# Nanobody design review: molybdenum cofactor guanylyltransferase

The target is molybdenum cofactor guanylyltransferase from Piscirickettsiaceae.

Target sequence: MIGVLILAGGEGRRMGGQDKGWCVRNNKAFIEVVLQQIQRQAERVTQTVTIVISANRNLSDYSNLGPPVVSDIRPGYCGPLAGIEAVMNEPSLSHINRWITWPVDSLNIPDHYLLHMLALESEVSFISQHRRAHYAHLSISKELKNSLSSYLDSKRNSIKGWLQSISHSGGEVHEVDISSYMSITNYNHFDTVNEHREMENNLMLR

Starting nanobody, numbered sequentially along the chain: QVQLVESGGGLVQAEGSLRLSCLVSGDGFNALFLGWYRQAPGKQREFVARISLFGKTDYADSVRGRFTISKDNSKKTLYLQMGSLQPEDTAVYYCRLSGATDYWGQGTQVTVSS

Every structure and binding effect described here is computed rather than measured.

## Leu53 to Ile

The first variant changes the binder's Leu53, which rests in CDR2 against Leu35 and Gln36 of a target helix, to Ile. Scoring this replacement suggests poorer predicted binding, so the starting sequence remains the working design. The variant has no reliable bound structure. Ile branches closer to the backbone than Leu, which may fit awkwardly in this version of the interface.

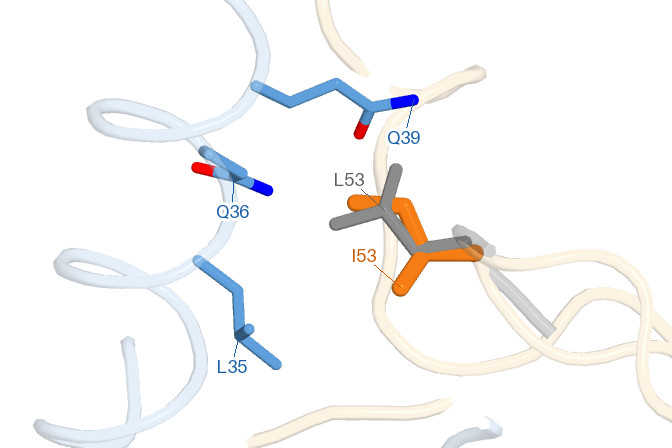
Leu53 to Ile, with the old side chain in gray, the new one in orange and target Leu35, Gln36 and Gln39 in blue. Only one of the repeated predictions is pictured each time, with dashes for its possible hydrogen bonds; only those that persist from model to model count as bonds in the text.

## Ser52 to Ala

Binder Ser52, replaced here by Ala, touches target Leu65 and hydrogen bonds to its backbone. Taken alone, the Ala variant is predicted to bind less tightly than the working design and is set aside. Its contacts are uncertain, but Ala has no hydroxyl, so losing that hydrogen bond is the likely cost.

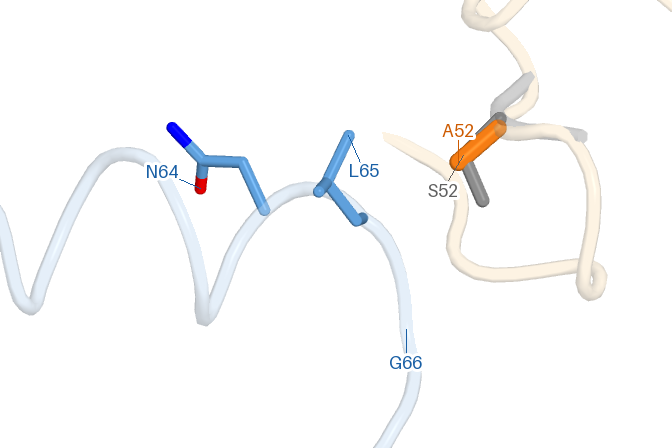
Ser52 to Ala, beside target Asn64, Leu65 and Gly66.

## Arg50 to Leu

Binder Arg50 hydrogen bonds to the backbone of target Met204 and Leu205 and lies against Arg206, despite their shared positive charge. Relative to the working design, Leu at this position seems to disfavor the modelled complex, and Arg stays. No dependable pose emerges. Any relief from charge repulsion is probably outweighed by the loss of a long hydrogen bond donor.

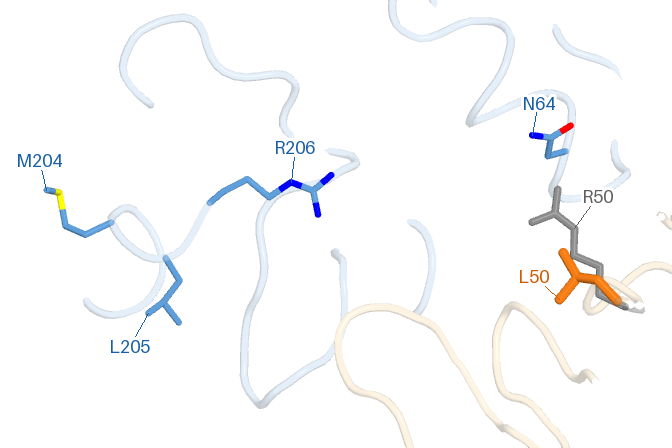
Arg50 to Leu, with target Asn64, Met204, Leu205 and Arg206.

## Lys56 to Arg and Asp58 to Leu

This variant changes binder Lys56 to Arg and Asp58 to Leu. Lys56 hydrogen bonds to the backbone of target Ser63 and lies along Asn64 and Gly66, while Asp58 forms a salt bridge with target Arg206. Scoring the pair suggests far poorer predicted binding, and neither is kept. The binder cannot be placed with confidence. Leu cannot make the salt bridge, but that loss is not separable from the effect of the bulkier Arg.

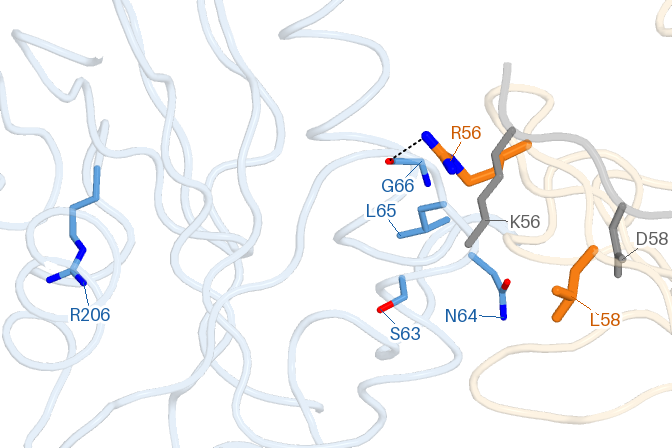
Lys56 to Arg and Asp58 to Leu, with target Ser63 through Gly66 and Arg206.

## Lys56 to Asn

Binder Lys56, with its bond to the target's Ser63 backbone, now changes to Asn. On its own, this replacement is expected to leave binding much weaker than in the working design, so Lys stays. There is no trustworthy structure to inspect. Asn can donate hydrogen bonds, but it is neutral and probably too short to run past target Asn64 and Gly66 and reach the same partner.

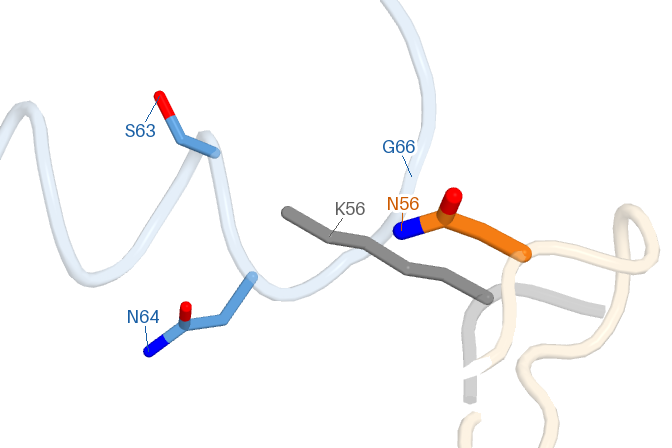
Lys56 to Asn, near target Ser63, Asn64 and Gly66.

## Leu53 to Val and Asp58 to Val

Val replaces both binder Leu53, which touches target Leu35 and Gln36, and binder Asp58, the partner of target Arg206. Against the working design, the pair seems to strongly disfavor the computed complex and is dropped. The pose is unresolved, and either shorter reach at 53 or the missing charge at 58 could be responsible. Both variants that remove Asp58 fare badly, though each carries a second replacement.

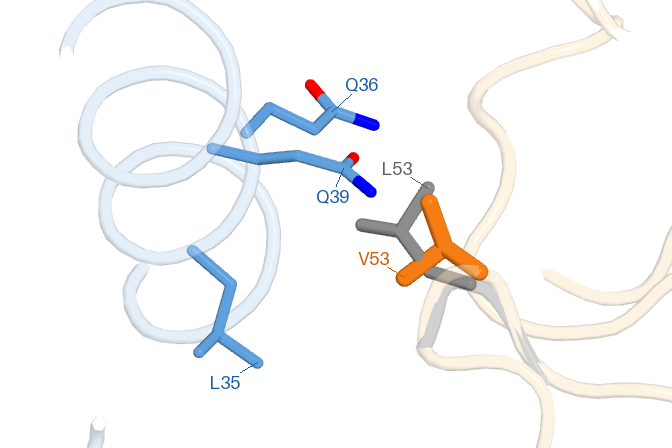
Leu53 to Val, with the variant overlaid on the working design's pose beside target Leu35, Gln36 and Gln39.

## Ser98 to Tyr

Ser98, in the binder's CDR3, has no consistent contact with the target. Scoring its replacement by Tyr points to weaker predicted binding, and the working design is unchanged. With no settled pose, the contacts do not explain this. A broad, rigid ring may simply suit the available space poorly.

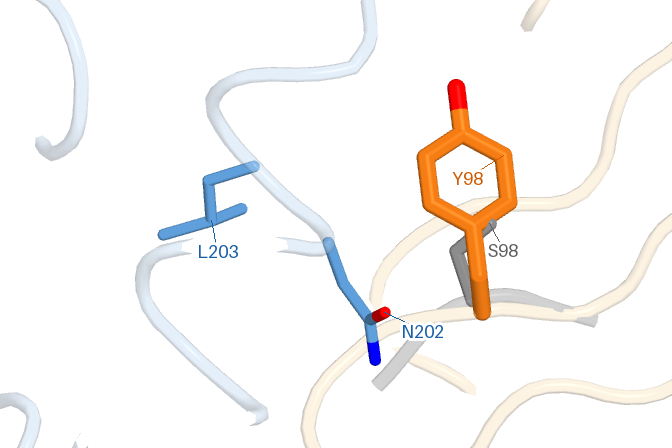
Ser98 to Tyr, near target Asn202 and Leu203.

## Leu32 to Glu

The binder's Leu32, in CDR1, sits against the target's Glu32 and Leu65 and is changed to Glu. Taken alone, this variant is predicted to bind far less tightly than the working design, so Leu is retained. Its placement is uncertain, but the chemistry suggests two penalties: a carboxylate beside the nonpolar Leu65, and repulsion from the target's own glutamate.

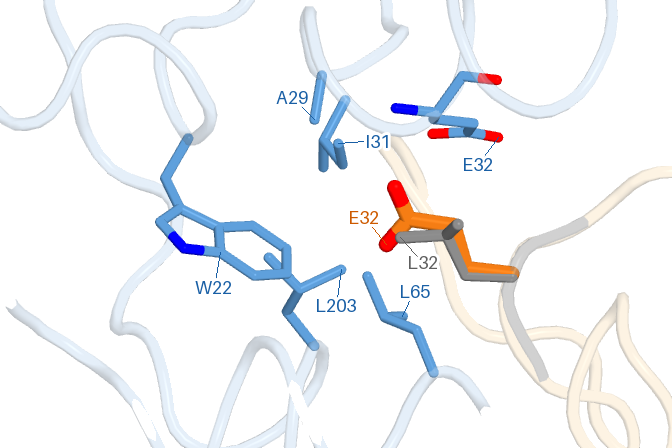
Leu32 to Glu, overlaid on the working design's pose among target Trp22, Ala29, Ile31, Glu32, Leu65 and Leu203.

## Phe33 to Ile

Binder Phe33 contacts target Asn64, Leu65 and Met204, spanning two segments distant in sequence. Relative to the working design, Ile here is predicted to disfavor complex formation sharply, and it is not adopted. No clear binding geometry results. Since both residues are hydrophobic, the ring's reach and flat face are probably what matter.

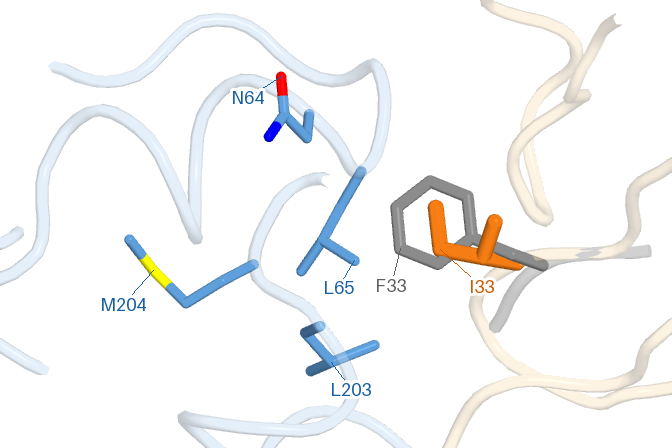
Phe33 to Ile, with target Asn64, Leu65, Leu203 and Met204.

## Phe54 to Met

Binder Phe54, in CDR2, occupies a largely nonpolar patch formed by target Leu35, Gln39, Ile51 and Pro67. Scoring Phe54 to Met suggests better predicted binding, and this variant becomes the working design.

Met54 keeps the contacts with Leu35, Gln39 and Pro67 and touches target Leu65 in place of Ile51. A slimmer aliphatic chain likely settles into this patch more easily than a rigid ring.

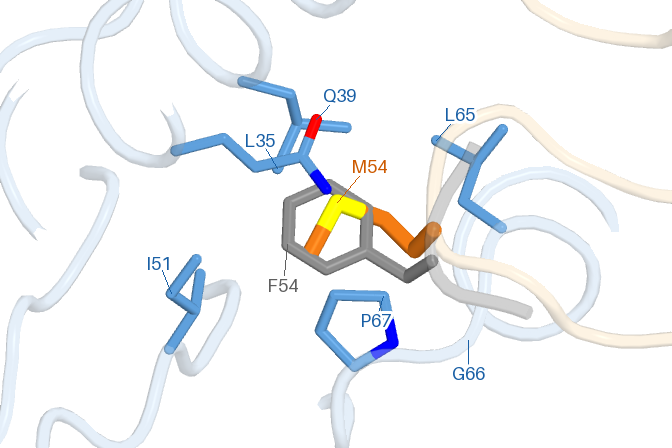
Phe54 to Met, among target Leu35, Gln39, Ile51, Leu65, Gly66 and Pro67.

## Arg50 to Leu, with Met54 in place

In the new working design, binder Arg50 only grazes target Asn64 and Leu203, and it is again replaced by Leu. With this single change, the variant is expected to bind much less tightly, so Arg50 remains. It yields no reliable pose, and such light contacts do not account for so large a loss. Arg may support the surrounding binder surface or suit the polar backbone near the target's C-terminus.

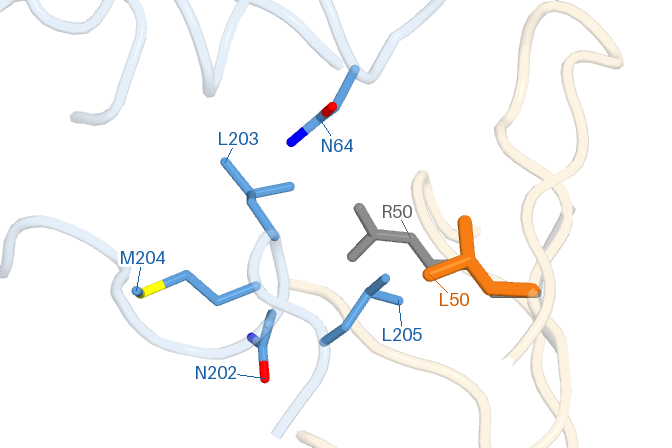
Arg50 to Leu, overlaid on the working design's pose near target Asn64 and Asn202 through Leu205.

## Leu53 to Ile and Ser98 to Arg

Binder Leu53, now resting only on target Gln36, becomes Ile, while binder Ser98, still without a steady partner, becomes Arg. Relative to the working design, the pair seems to favor formation of the modelled complex, and both replacements are carried forward.

Ile53 touches target Leu35 and Gln36. Arg98 hydrogen bonds to the backbone of target Asn202 and Leu205 and lies against Leu203 and Leu205. Elsewhere, binder Thr101 gains a hydrogen bond to target Asn27, and binder Arg64 comes near the like-charged target Arg206.

A long, flexible donor plausibly reaches backbone carbonyls that Ser is too short for and Tyr is poorly shaped to meet. Ile53 was unfavorable alone, which hints that Arg98 drives the gain, but that comparison predates Met54 and cannot assign the credit.

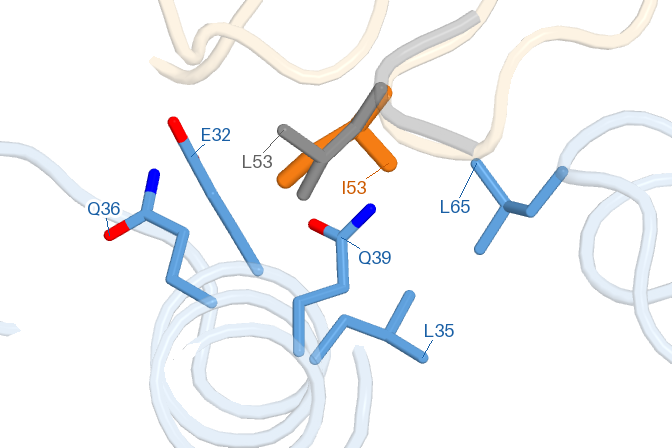
Leu53 to Ile, with target Glu32, Leu35, Gln36, Gln39 and Leu65.

## Gly99 to Ser

Binder Gly99, in CDR3, makes only glancing contact with target Met199. Scoring Gly99 to Ser suggests tighter predicted binding, and Ser99 joins the working design.

Ser99 hydrogen bonds to target Glu32 and to the backbone of target Asn27. The backbone of binder Ile53 also gains a bond to target Gln39, while binder Leu32 loses a contact with target Trp22 and binder Thr101 loses its bond to Asn27. The new hydroxyl probably helps by satisfying nearby polar groups, and replacing Gly may also steady the loop.

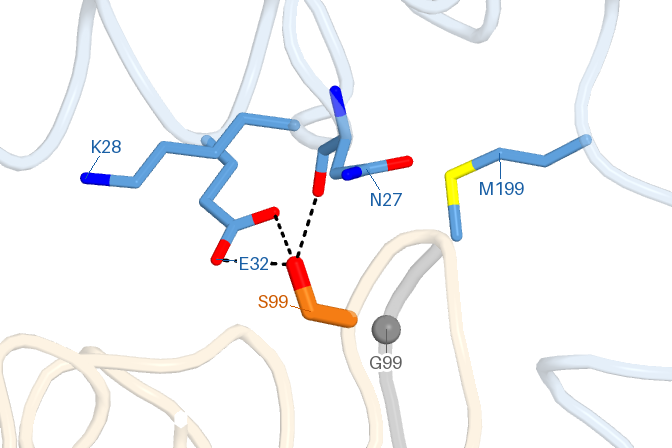
Gly99 to Ser, near target Asn27, Lys28, Glu32 and Met199.

## Ala31 to Val and Met54 to Leu

Binder Ala31, which just brushes target Glu32 and Gln36, becomes Val. Binder Met54, now touching target Leu35, Gln39, Ile51, Leu65 and Pro67, becomes Leu. In the prediction, this variant may well bind about as tightly as the working design, which stays as it is.

Val31 remains peripheral, and Leu54 keeps all of Met's partners except Leu65. Binder Lys56 picks up a contact with that residue, while binder Asn30 no longer rests against target Gln36. Leu appears to be an adequate aliphatic substitute, although the two replacements could offset each other.

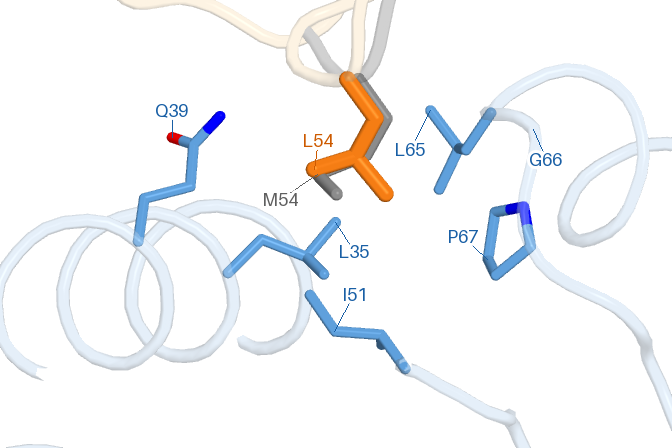
Met54 to Leu, among target Leu35, Gln39, Ile51, Leu65, Gly66 and Pro67.

## Met54 to Phe

This variant returns binder Met54, in the same nonpolar patch, to the original Phe. Compared with the working design, the reversal is predicted to disfavor complex formation strongly, so Met stays.

Phe54 touches target Leu35, Ile51 and Pro67 but misses Gln39 and Leu65. The Leu54 variant also misses Leu65 without apparent cost, so that contact alone is an unlikely explanation. The ring's bulk and rigidity better fit the preference for Met in both backgrounds.

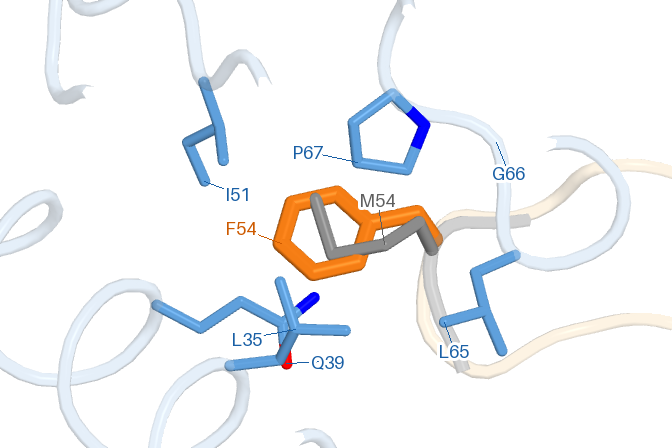
Met54 to Phe, with target Leu35, Gln39, Ile51, Leu65, Gly66 and Pro67.

## Met54 to Leu and Asp102 to Ala

Leu again replaces binder Met54 in the patch around target Leu35 and Pro67, and Ala replaces binder Asp102, which has no lasting target contact. Scoring the pair suggests essentially unchanged predicted binding, and neither is adopted.

Leu54 touches target Leu35, Gln39 and Pro67, while Ala102 stays off the interface. Binder Ser99 loses its bond to the backbone of target Asn27, as binder Ala100, Thr101 and Tyr103 gain hydrogen bonds to that residue. These gains and losses may balance, so new hydrogen bonds need not mean a better design.

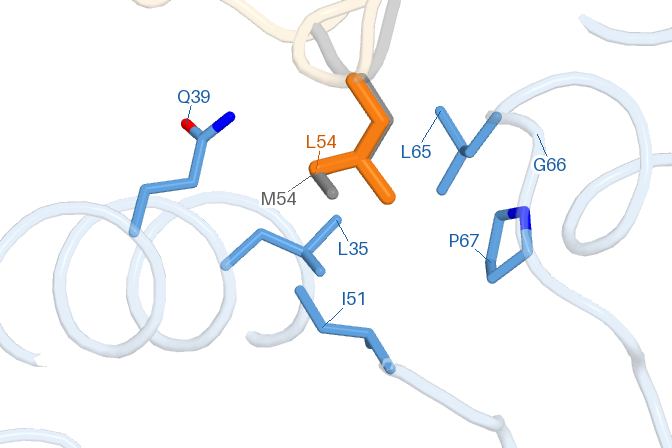
Met54 to Leu, beside target Leu35, Gln39, Ile51, Leu65, Gly66 and Pro67.

## The resulting design

The best design carries Leu53 to Ile, Phe54 to Met, Ser98 to Arg and Gly99 to Ser. Its predicted binding is far better than that of the starting nanobody, and its interface is modelled with confidence.

Final sequence: QVQLVESGGGLVQAEGSLRLSCLVSGDGFNALFLGWYRQAPGKQREFVARISIMGKTDYADSVRGRFTISKDNSKKTLYLQMGSLQPEDTAVYYCRLRSATDYWGQGTQVTVSS

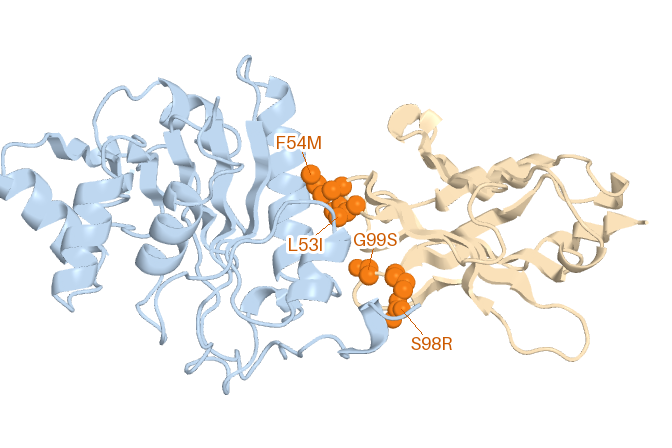
The whole final complex, with the target in pale blue, the binder in pale orange and the side chains that differ from the start as orange spheres.

## What this target wants from a binder

The predictions favor a hydrophobic center over target Leu35, Leu65 and Pro67, with Leu at binder position 32, an aromatic ring at 33 and an aliphatic chain at 54. Met is the best supported choice at 54, and Leu looks comparable in paired replacements. Ile53 is supported only alongside Met54 and Arg98.

Around that center, they favor polar side chains that reach the target's backbone: binder Ser52 to Leu65, Lys56 to Ser63, Arg98 to Asn202 and Leu205, and Ser99 to Asn27, with a further bond to target Glu32. Binder Asp58 is worth keeping opposite target Arg206, although its role is never isolated. So is binder Arg50, even where its contacts look slight.

The predictions argue against giving the binder Glu at 32, Ile at 33, Leu at 50, Ala at 52, Asn at 56, Phe at 54 or Tyr at 98. Shape appears to count as much as hydrophobicity, since the same ring that suits position 33 is a liability at 54.